Fitting a nanobody to an aromatic, acidic site on a DUF2442 protein

Aromatic rings and carboxylates ask different things of a binder. Rings favor close nonpolar packing, while carboxylates are costly to bury without hydrogen-bond partners. This site, on a DUF2442 domain-containing protein from Campylobacter, sets the two side by side. All structures and rankings here are computed, and no experiment backs them.

The target sequence: MFCKITSVKALENYTLLIGFDDGKKFIYDILSLCEKFEVFRDLKTIKGLFKQVKIEPKGYALSWNSSIDISADEIYFGDTTKFVGG

The starting nanobody: QVQLQESGGGSVQPGGSLTLSCAASGYDDNILATGWFRQAPGKENEGVAAISSKGGFTTYADSVKGRFTISRDNAKDTVYLRMNSLKPEDTAIYYCASATPGPSRRDRPFYWGQGTQVTVSS

Numbering runs sequentially along each chain and follows no antibody scheme. Changes always refer to the binder.

At the start, the binder's CDR1 and CDR2 loops gather around the target's F77. Framework residue F37 and F110 of CDR3 cover the target's M1 and F2, while the middle of CDR3 reaches the target's D69, E74, F37 and F40. Each variant is compared with the reference, the best design so far, and its changes carry forward only if it takes that place.

1. What do I51M and S52L do in CDR2? The variant ranks far worse, and the model cannot place it confidently. In the reference, S52 rests against the target's F77, which I51 only grazes. Leucine may be too bulky beside that ring, though the two changes cannot be separated.

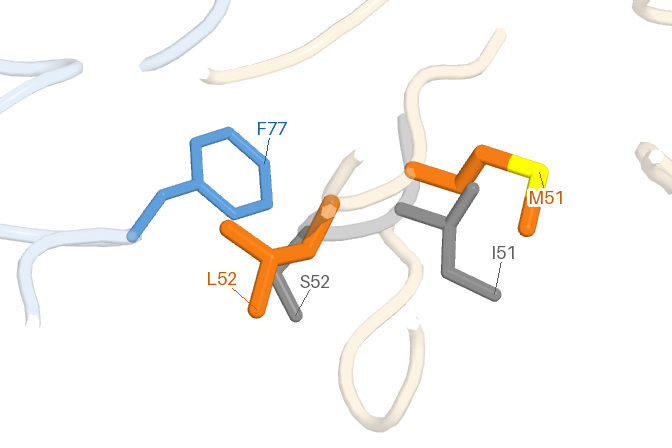
S52L and I51M near the target's F77, with old side chains in gray, new ones in orange and target residues in blue. Dashes in these pictures mark polar contacts in a single prediction; some don't hold up in repeat predictions, and the text doesn't count them.

2. How do A33L and T34Y in CDR1 fare with I51V? They come out behind in the prediction. The new leucine extends alanine's contact with the target's F77 to F2 and D73, while Y34 and V51 add nothing. Meanwhile, the binder's T58 and T59 lose hydrogen bonds to the target's K24 and D22, so extra bulk may be unsettling CDR2.

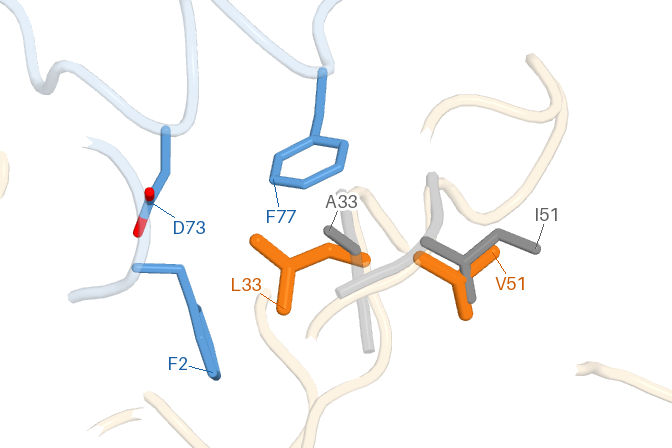
A33L and I51V with the target's F2, D73 and F77.

3. What about S52H, together with G102V and R106L in CDR3? This is a far poorer predicted binder, with no reliable docking position. The reference's G102 bonds through its backbone to the target's E74, and R106 forms a salt bridge with the target's D69. Leucine cannot keep that bridge, and the larger side chains at 52 and 102 may add crowding.

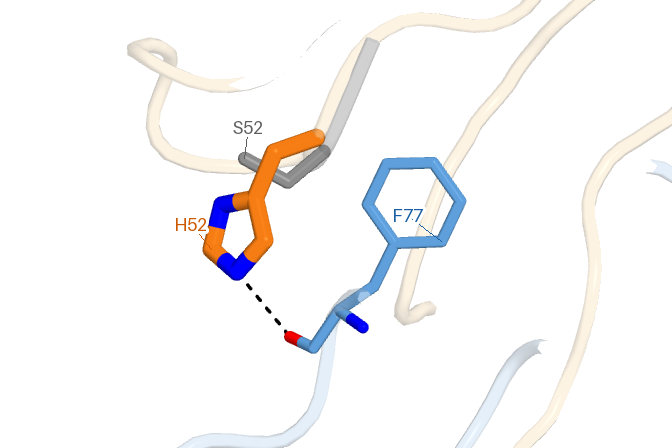
S52H beside the target's F77.

4. Does the site suit A50Y, F57Y and P103I? The calculation disfavors the set. Y50 keeps alanine's partners, the target's F2 and F77, and I103 adds the target's I70 and E74 to proline's contacts. But Y57 gives up phenylalanine's packing on the target's F26 and F77, and the hydrogen bonds from the binder's T58 and T59 disappear. The CDR2 losses seem to outweigh the gains.

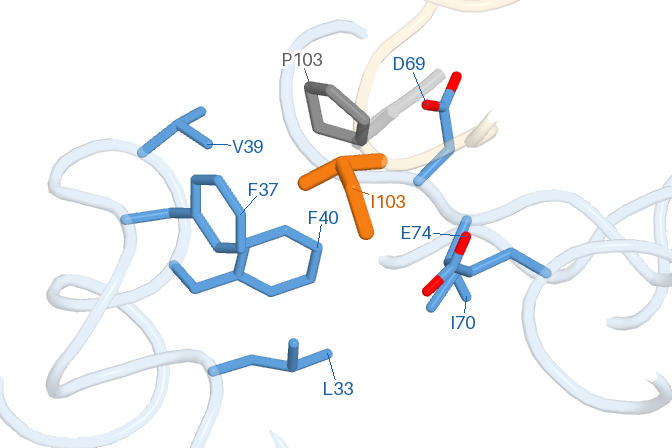
P103I among the target's F37, F40, I70 and E74.

5. What follows from T58L, G102K and S104T? The variant ranks far worse. L58 keeps the backbone bond to the target's Y76 but loses the one to K24. K102 loses glycine's bond to the target's E74, and T104 loses serine's bond to D69. A new salt bridge from the binder's R105 to that aspartate apparently cannot compensate.

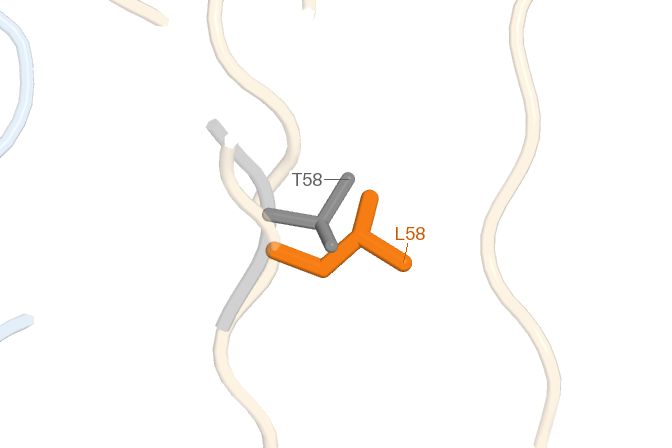
T58L, with no target residue close enough to be drawn.

6. Where do G35M in CDR1, F57M and S104G leave the design? It ranks about level, so the reference stays. M35 reaches the target's M1, and flexible M57 spreads beyond the target's F26 and F77 to K24, Y76 and F83. Those gains may be offset as G104 gives up the bond to the target's D69 and the binder's F110 leaves the target's F2.

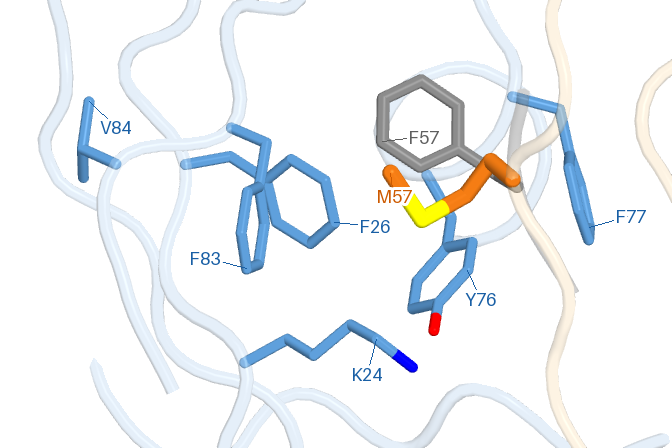
F57M with the target's K24, F26, Y76, F77 and F83.

7. How does L32N in CDR1 combine with G102K and R106I? The result is heavily disfavored, and its placement is uncertain. L32 packs against the target's D73, E74 and F77 in the reference, and asparagine offers less nonpolar surface. The glycine at 102 and the salt-bridging arginine at 106 also go, so no single cause stands out.

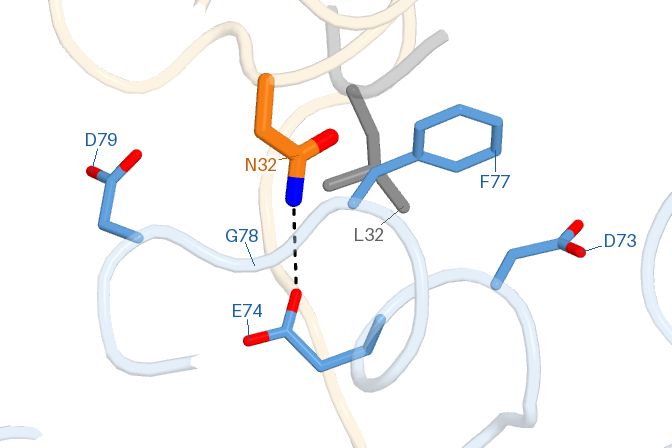
L32N near the target's D73, E74 and F77.

8. What happens with A99V, S104T and R108Q, all in CDR3? The variant ranks better and becomes the reference. V99 packs on the target's F2, which alanine only brushes. Where R108 has no lasting partner, Q108 lies against the target's M1 and hydrogen-bonds to S71 and E74. T104 loses its bond to the target's D69, but the backbone of the binder's R105 gains one. Valine's packing and glutamine's bonds are plausible contributors, though neither is tested alone.

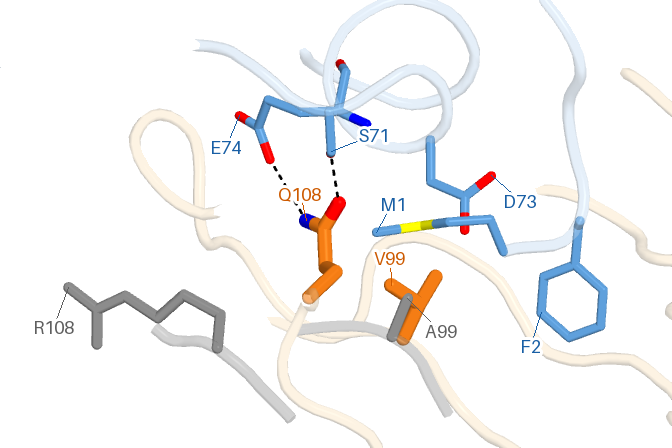
R108Q and A99V with the target's M1, F2, S71, D73 and E74.

9. What is the effect of G35S and V99I? The pair comes out far behind. S35 makes no stable contact, and I99 trades valine's partner, the target's F2, for D73, putting hydrocarbon against an acidic residue. The binder's Q108 also leaves the target's M1, and T58 loses its bond to the target's Y76. Small additions here may disturb a close fit.

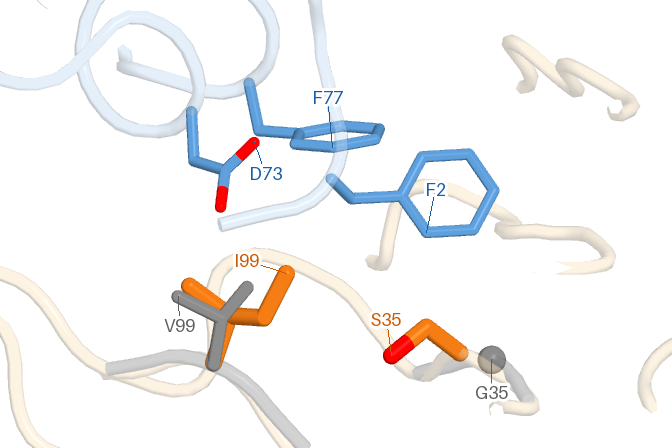
V99I and G35S near the target's F2, D73 and F77.

10. How do F57R and F110Y compare with the two phenylalanines? The ranking hardly moves, and neither change is kept. R57 still packs on the target's F26 and Y76 and bonds to the Y76 backbone, but lets go of K24 and F83. Y110 exchanges packing on the target's M1 and F2 for a hydrogen bond to D73. The trades appear to balance.

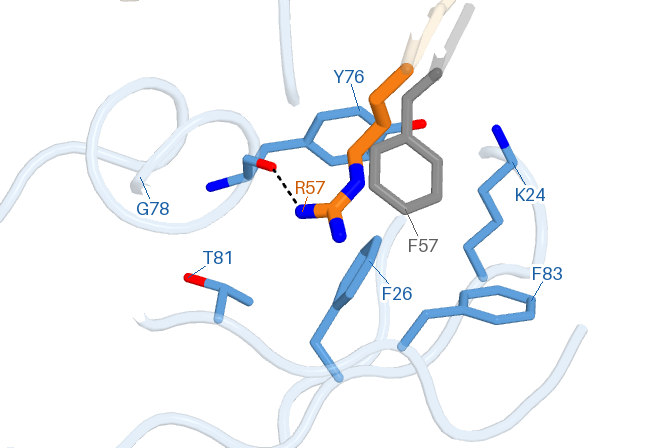
F57R with the target's K24, F26, Y76 and F83.

11. What do L32H, F57L and the CDR3 change D107N bring? They make a poorer predicted binder. H32 moves from leucine's partner, the target's E74, to F77 and G78. L57 keeps most of phenylalanine's contacts, swapping the target's F83 for F77, and residue 107 stays unengaged. The binder's F110 slips off the target's F2, but the contacts give no clear explanation.

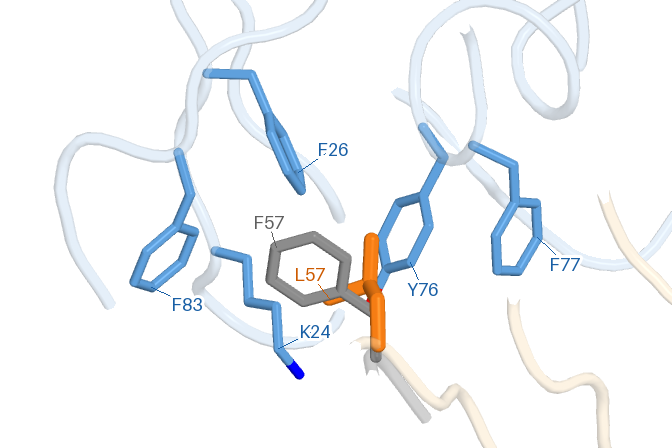
F57L with the target's K24, F26, Y76, F77 and F83.

12. And F57R alongside P101L and R105L in CDR3? This variant comes out ahead and is the new reference. R57 packs on the target's F26 and Y76 and bonds to the backbone of Y76 and T81, using both its hydrocarbon stem and its polar tip. L101 packs on the target's K36, F37 and E74, where proline only skims E74. L105 loses the backbone bond to the target's D69. Since F57R also appears in a level variant, the leucines may contribute to the gain.

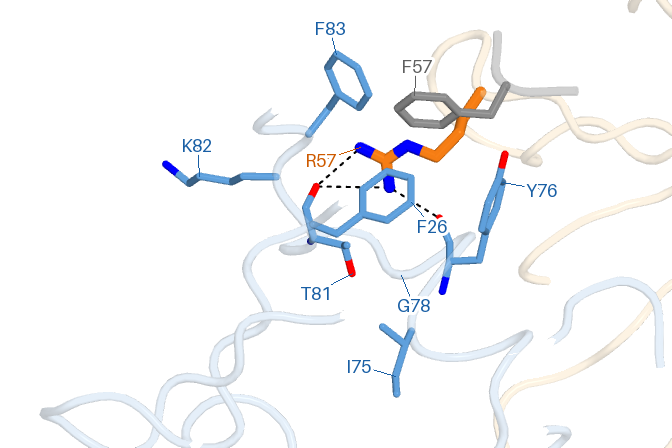
F57R with the target's F26, Y76 and T81.

13. What comes of the neighboring changes P109E and F110Y? The prediction is essentially unchanged, and the reference stands. F110 is now only loosely engaged, whereas Y110 packs on the target's M1 and bonds to its backbone and to D73. E109, like proline, finds no partner. Its negative charge near an acidic site could offset tyrosine's bonds, though no contact shows this.

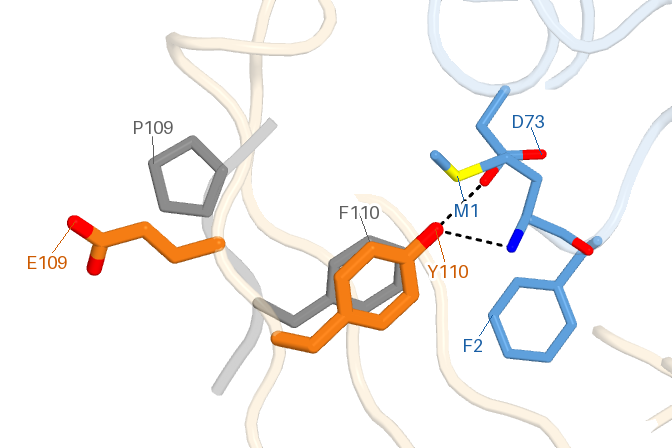
F110Y and P109E near the target's M1, F2 and D73.

14. How does F110Y do with D28T in CDR1? The calculation favors this pair, and both carry into the new reference. Y110 again packs on the target's M1 and bonds to D73. The binder's T59 regains its bond to the target's D22, although L101 loses the target's K36 and F37. Residue 28 has no stable target contact before or after. Because the other F110Y variants rank level, D28T may help indirectly, perhaps by removing negative charge.

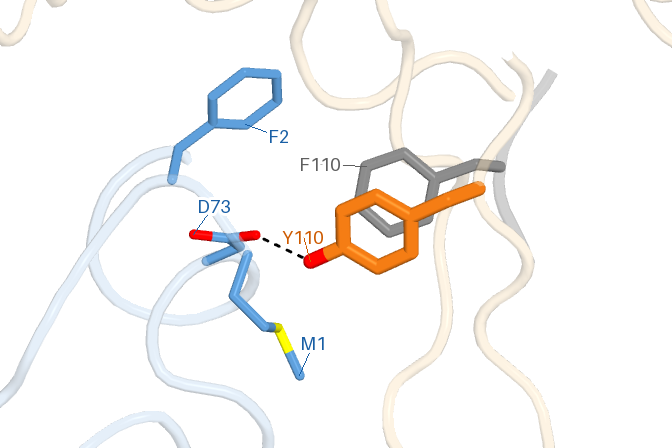
F110Y with the target's M1, F2 and D73.

15. Can the interface use G35D, V99I and Y110H? The variant ranks far worse, with no dependable model of the complex. The changes replace the valine on the target's F2 and the tyrosine bonded to D73. They also put a carboxylate where glycine sits near F2, which could be costly to bury.

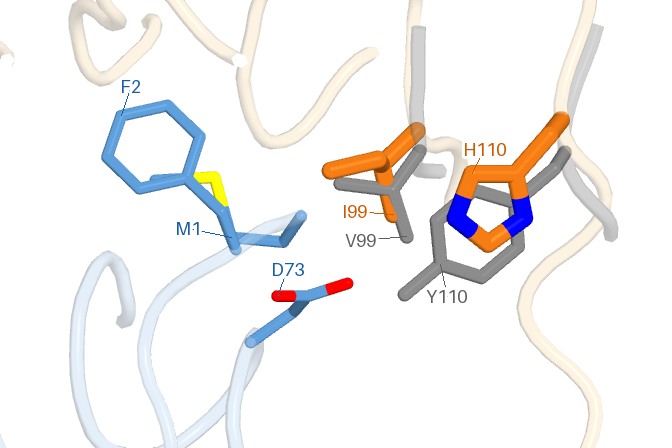
V99I and Y110H near the target's M1, F2 and D73.

16. What do A33M, T58L and L105N produce? The result is a much poorer predicted binder. Like leucine before it, M33 reaches past the target's F77 to F2 and D73, while L58 loses the backbone bonds to the target's K24 and Y76. In the current reference, L105 packs on the target's A61, D69 and S71 and bonds to D69 through its backbone. N105 keeps only the bond. Both CDR2 and CDR3 thus seem to lose support.

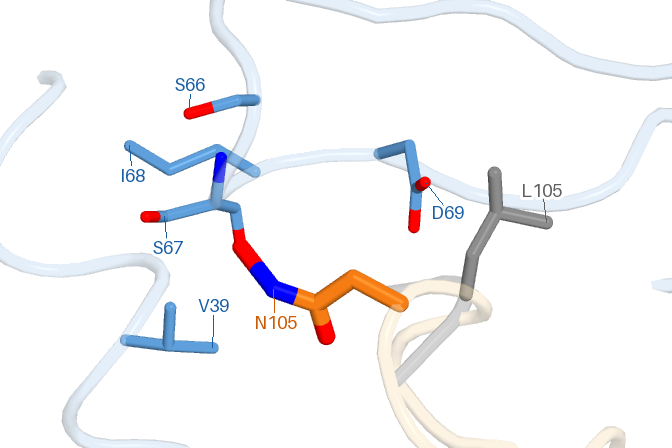
L105N, with the old binder laid onto the new pose, near the target's S66, S67 and D69.

17. How does the calculation treat S52I, L105R and R106K? It strongly disfavors them and settles on no convincing arrangement. R105 replaces a well-packed leucine, though earlier references tolerate arginine there, and R106 by now only grazes the target's S66 and S67. Crowding by I52 at the target's F77 is a reasonable suspect, since every enlargement of S52 accompanies this outcome.

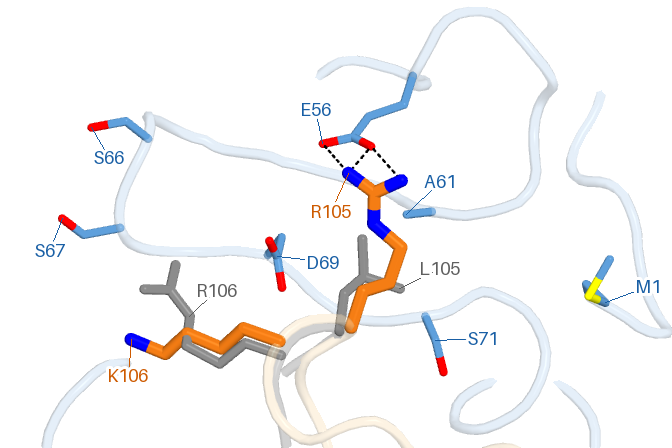
L105R and R106K near the target's A61, S66, S67, D69 and S71.

18. What about A33G, G35Y and the CDR2 change K54R? The variant falls far behind in the prediction, and the binder shifts on the target. Y35 packs on the target's F2, C3 and F77 and bonds to D73. However, G33 nearly loses the target's F77, R54 drops lysine's salt bridge to D79, and the binder's F37 leaves the target's F2. The new ring may win its contacts by displacing others.

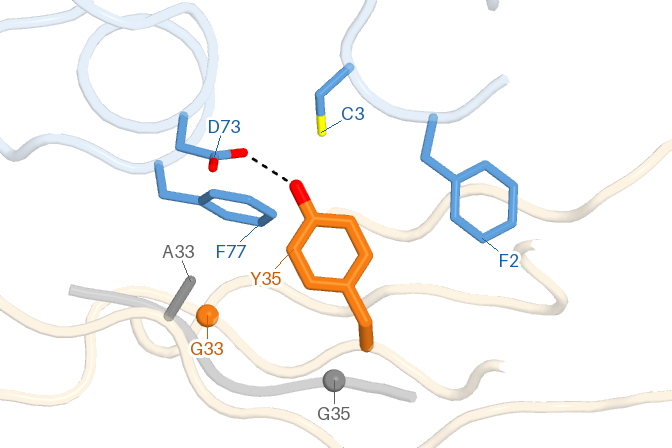
G35Y and A33G with the target's F2, C3, D73 and F77.

The best design is variant 14, which ranks far better than the start and has a confidently modelled interface. It carries D28T, F57R, A99V, P101L, S104T, R105L, R108Q and F110Y.

Its sequence: QVQLQESGGGSVQPGGSLTLSCAASGYTDNILATGWFRQAPGKENEGVAAISSKGGRTTYADSVKGRFTISRDNAKDTVYLRMNSLKPEDTAIYYCASVTLGPTLRDQPYYWGQGTQVTVSS

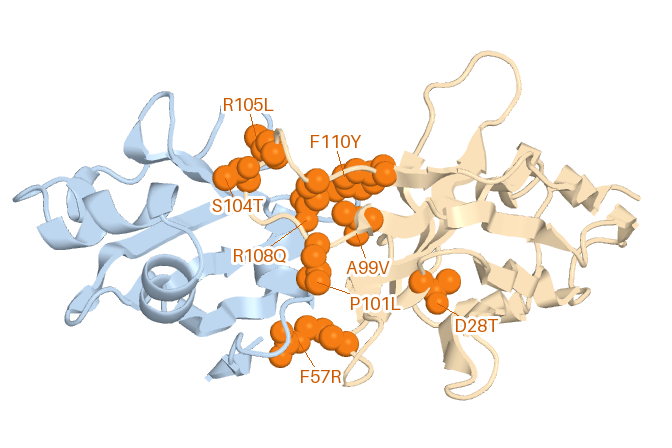
The final complex, with the target in pale blue, the binder in pale orange and side chains that differ from the start as orange spheres.

So what does this target want? Around its F77, the predictions favor the binder's small A33, A50 and S52, with L32 alongside. Its M1 and F2 suit nonpolar cover from the binder's F37, V99 and Y110. In CDR3, P103 and T104 rest on the target's F40, and leucine at 105 packs on the target's A61, D69 and S71.

For the polar groups, the predictions favor well-placed partners. The binder's Q108 bonds to the target's S71 and E74, Y110 to D73, K54 to D79 and T59 to D22. Backbone bonds join the binder's T58 to the target's K24 and Y76, G102 to E74 and L105 to D69. Position 57 tolerates phenylalanine, methionine or arginine against the target's F26, with arginine adding bonds to the target's backbone.

The calculation disfavors variants that enlarge A33, S52 or G102, replace L32 or R106, or put leucine at 58 or isoleucine at 99. Glycine is the safer choice at 35, where only methionine appears without a penalty. Because changes are always tested in groups, these are patterns and do not prove any one residue's role. Overall, the predictions favor adding contacts only where the existing packing and backbone bonds largely survive.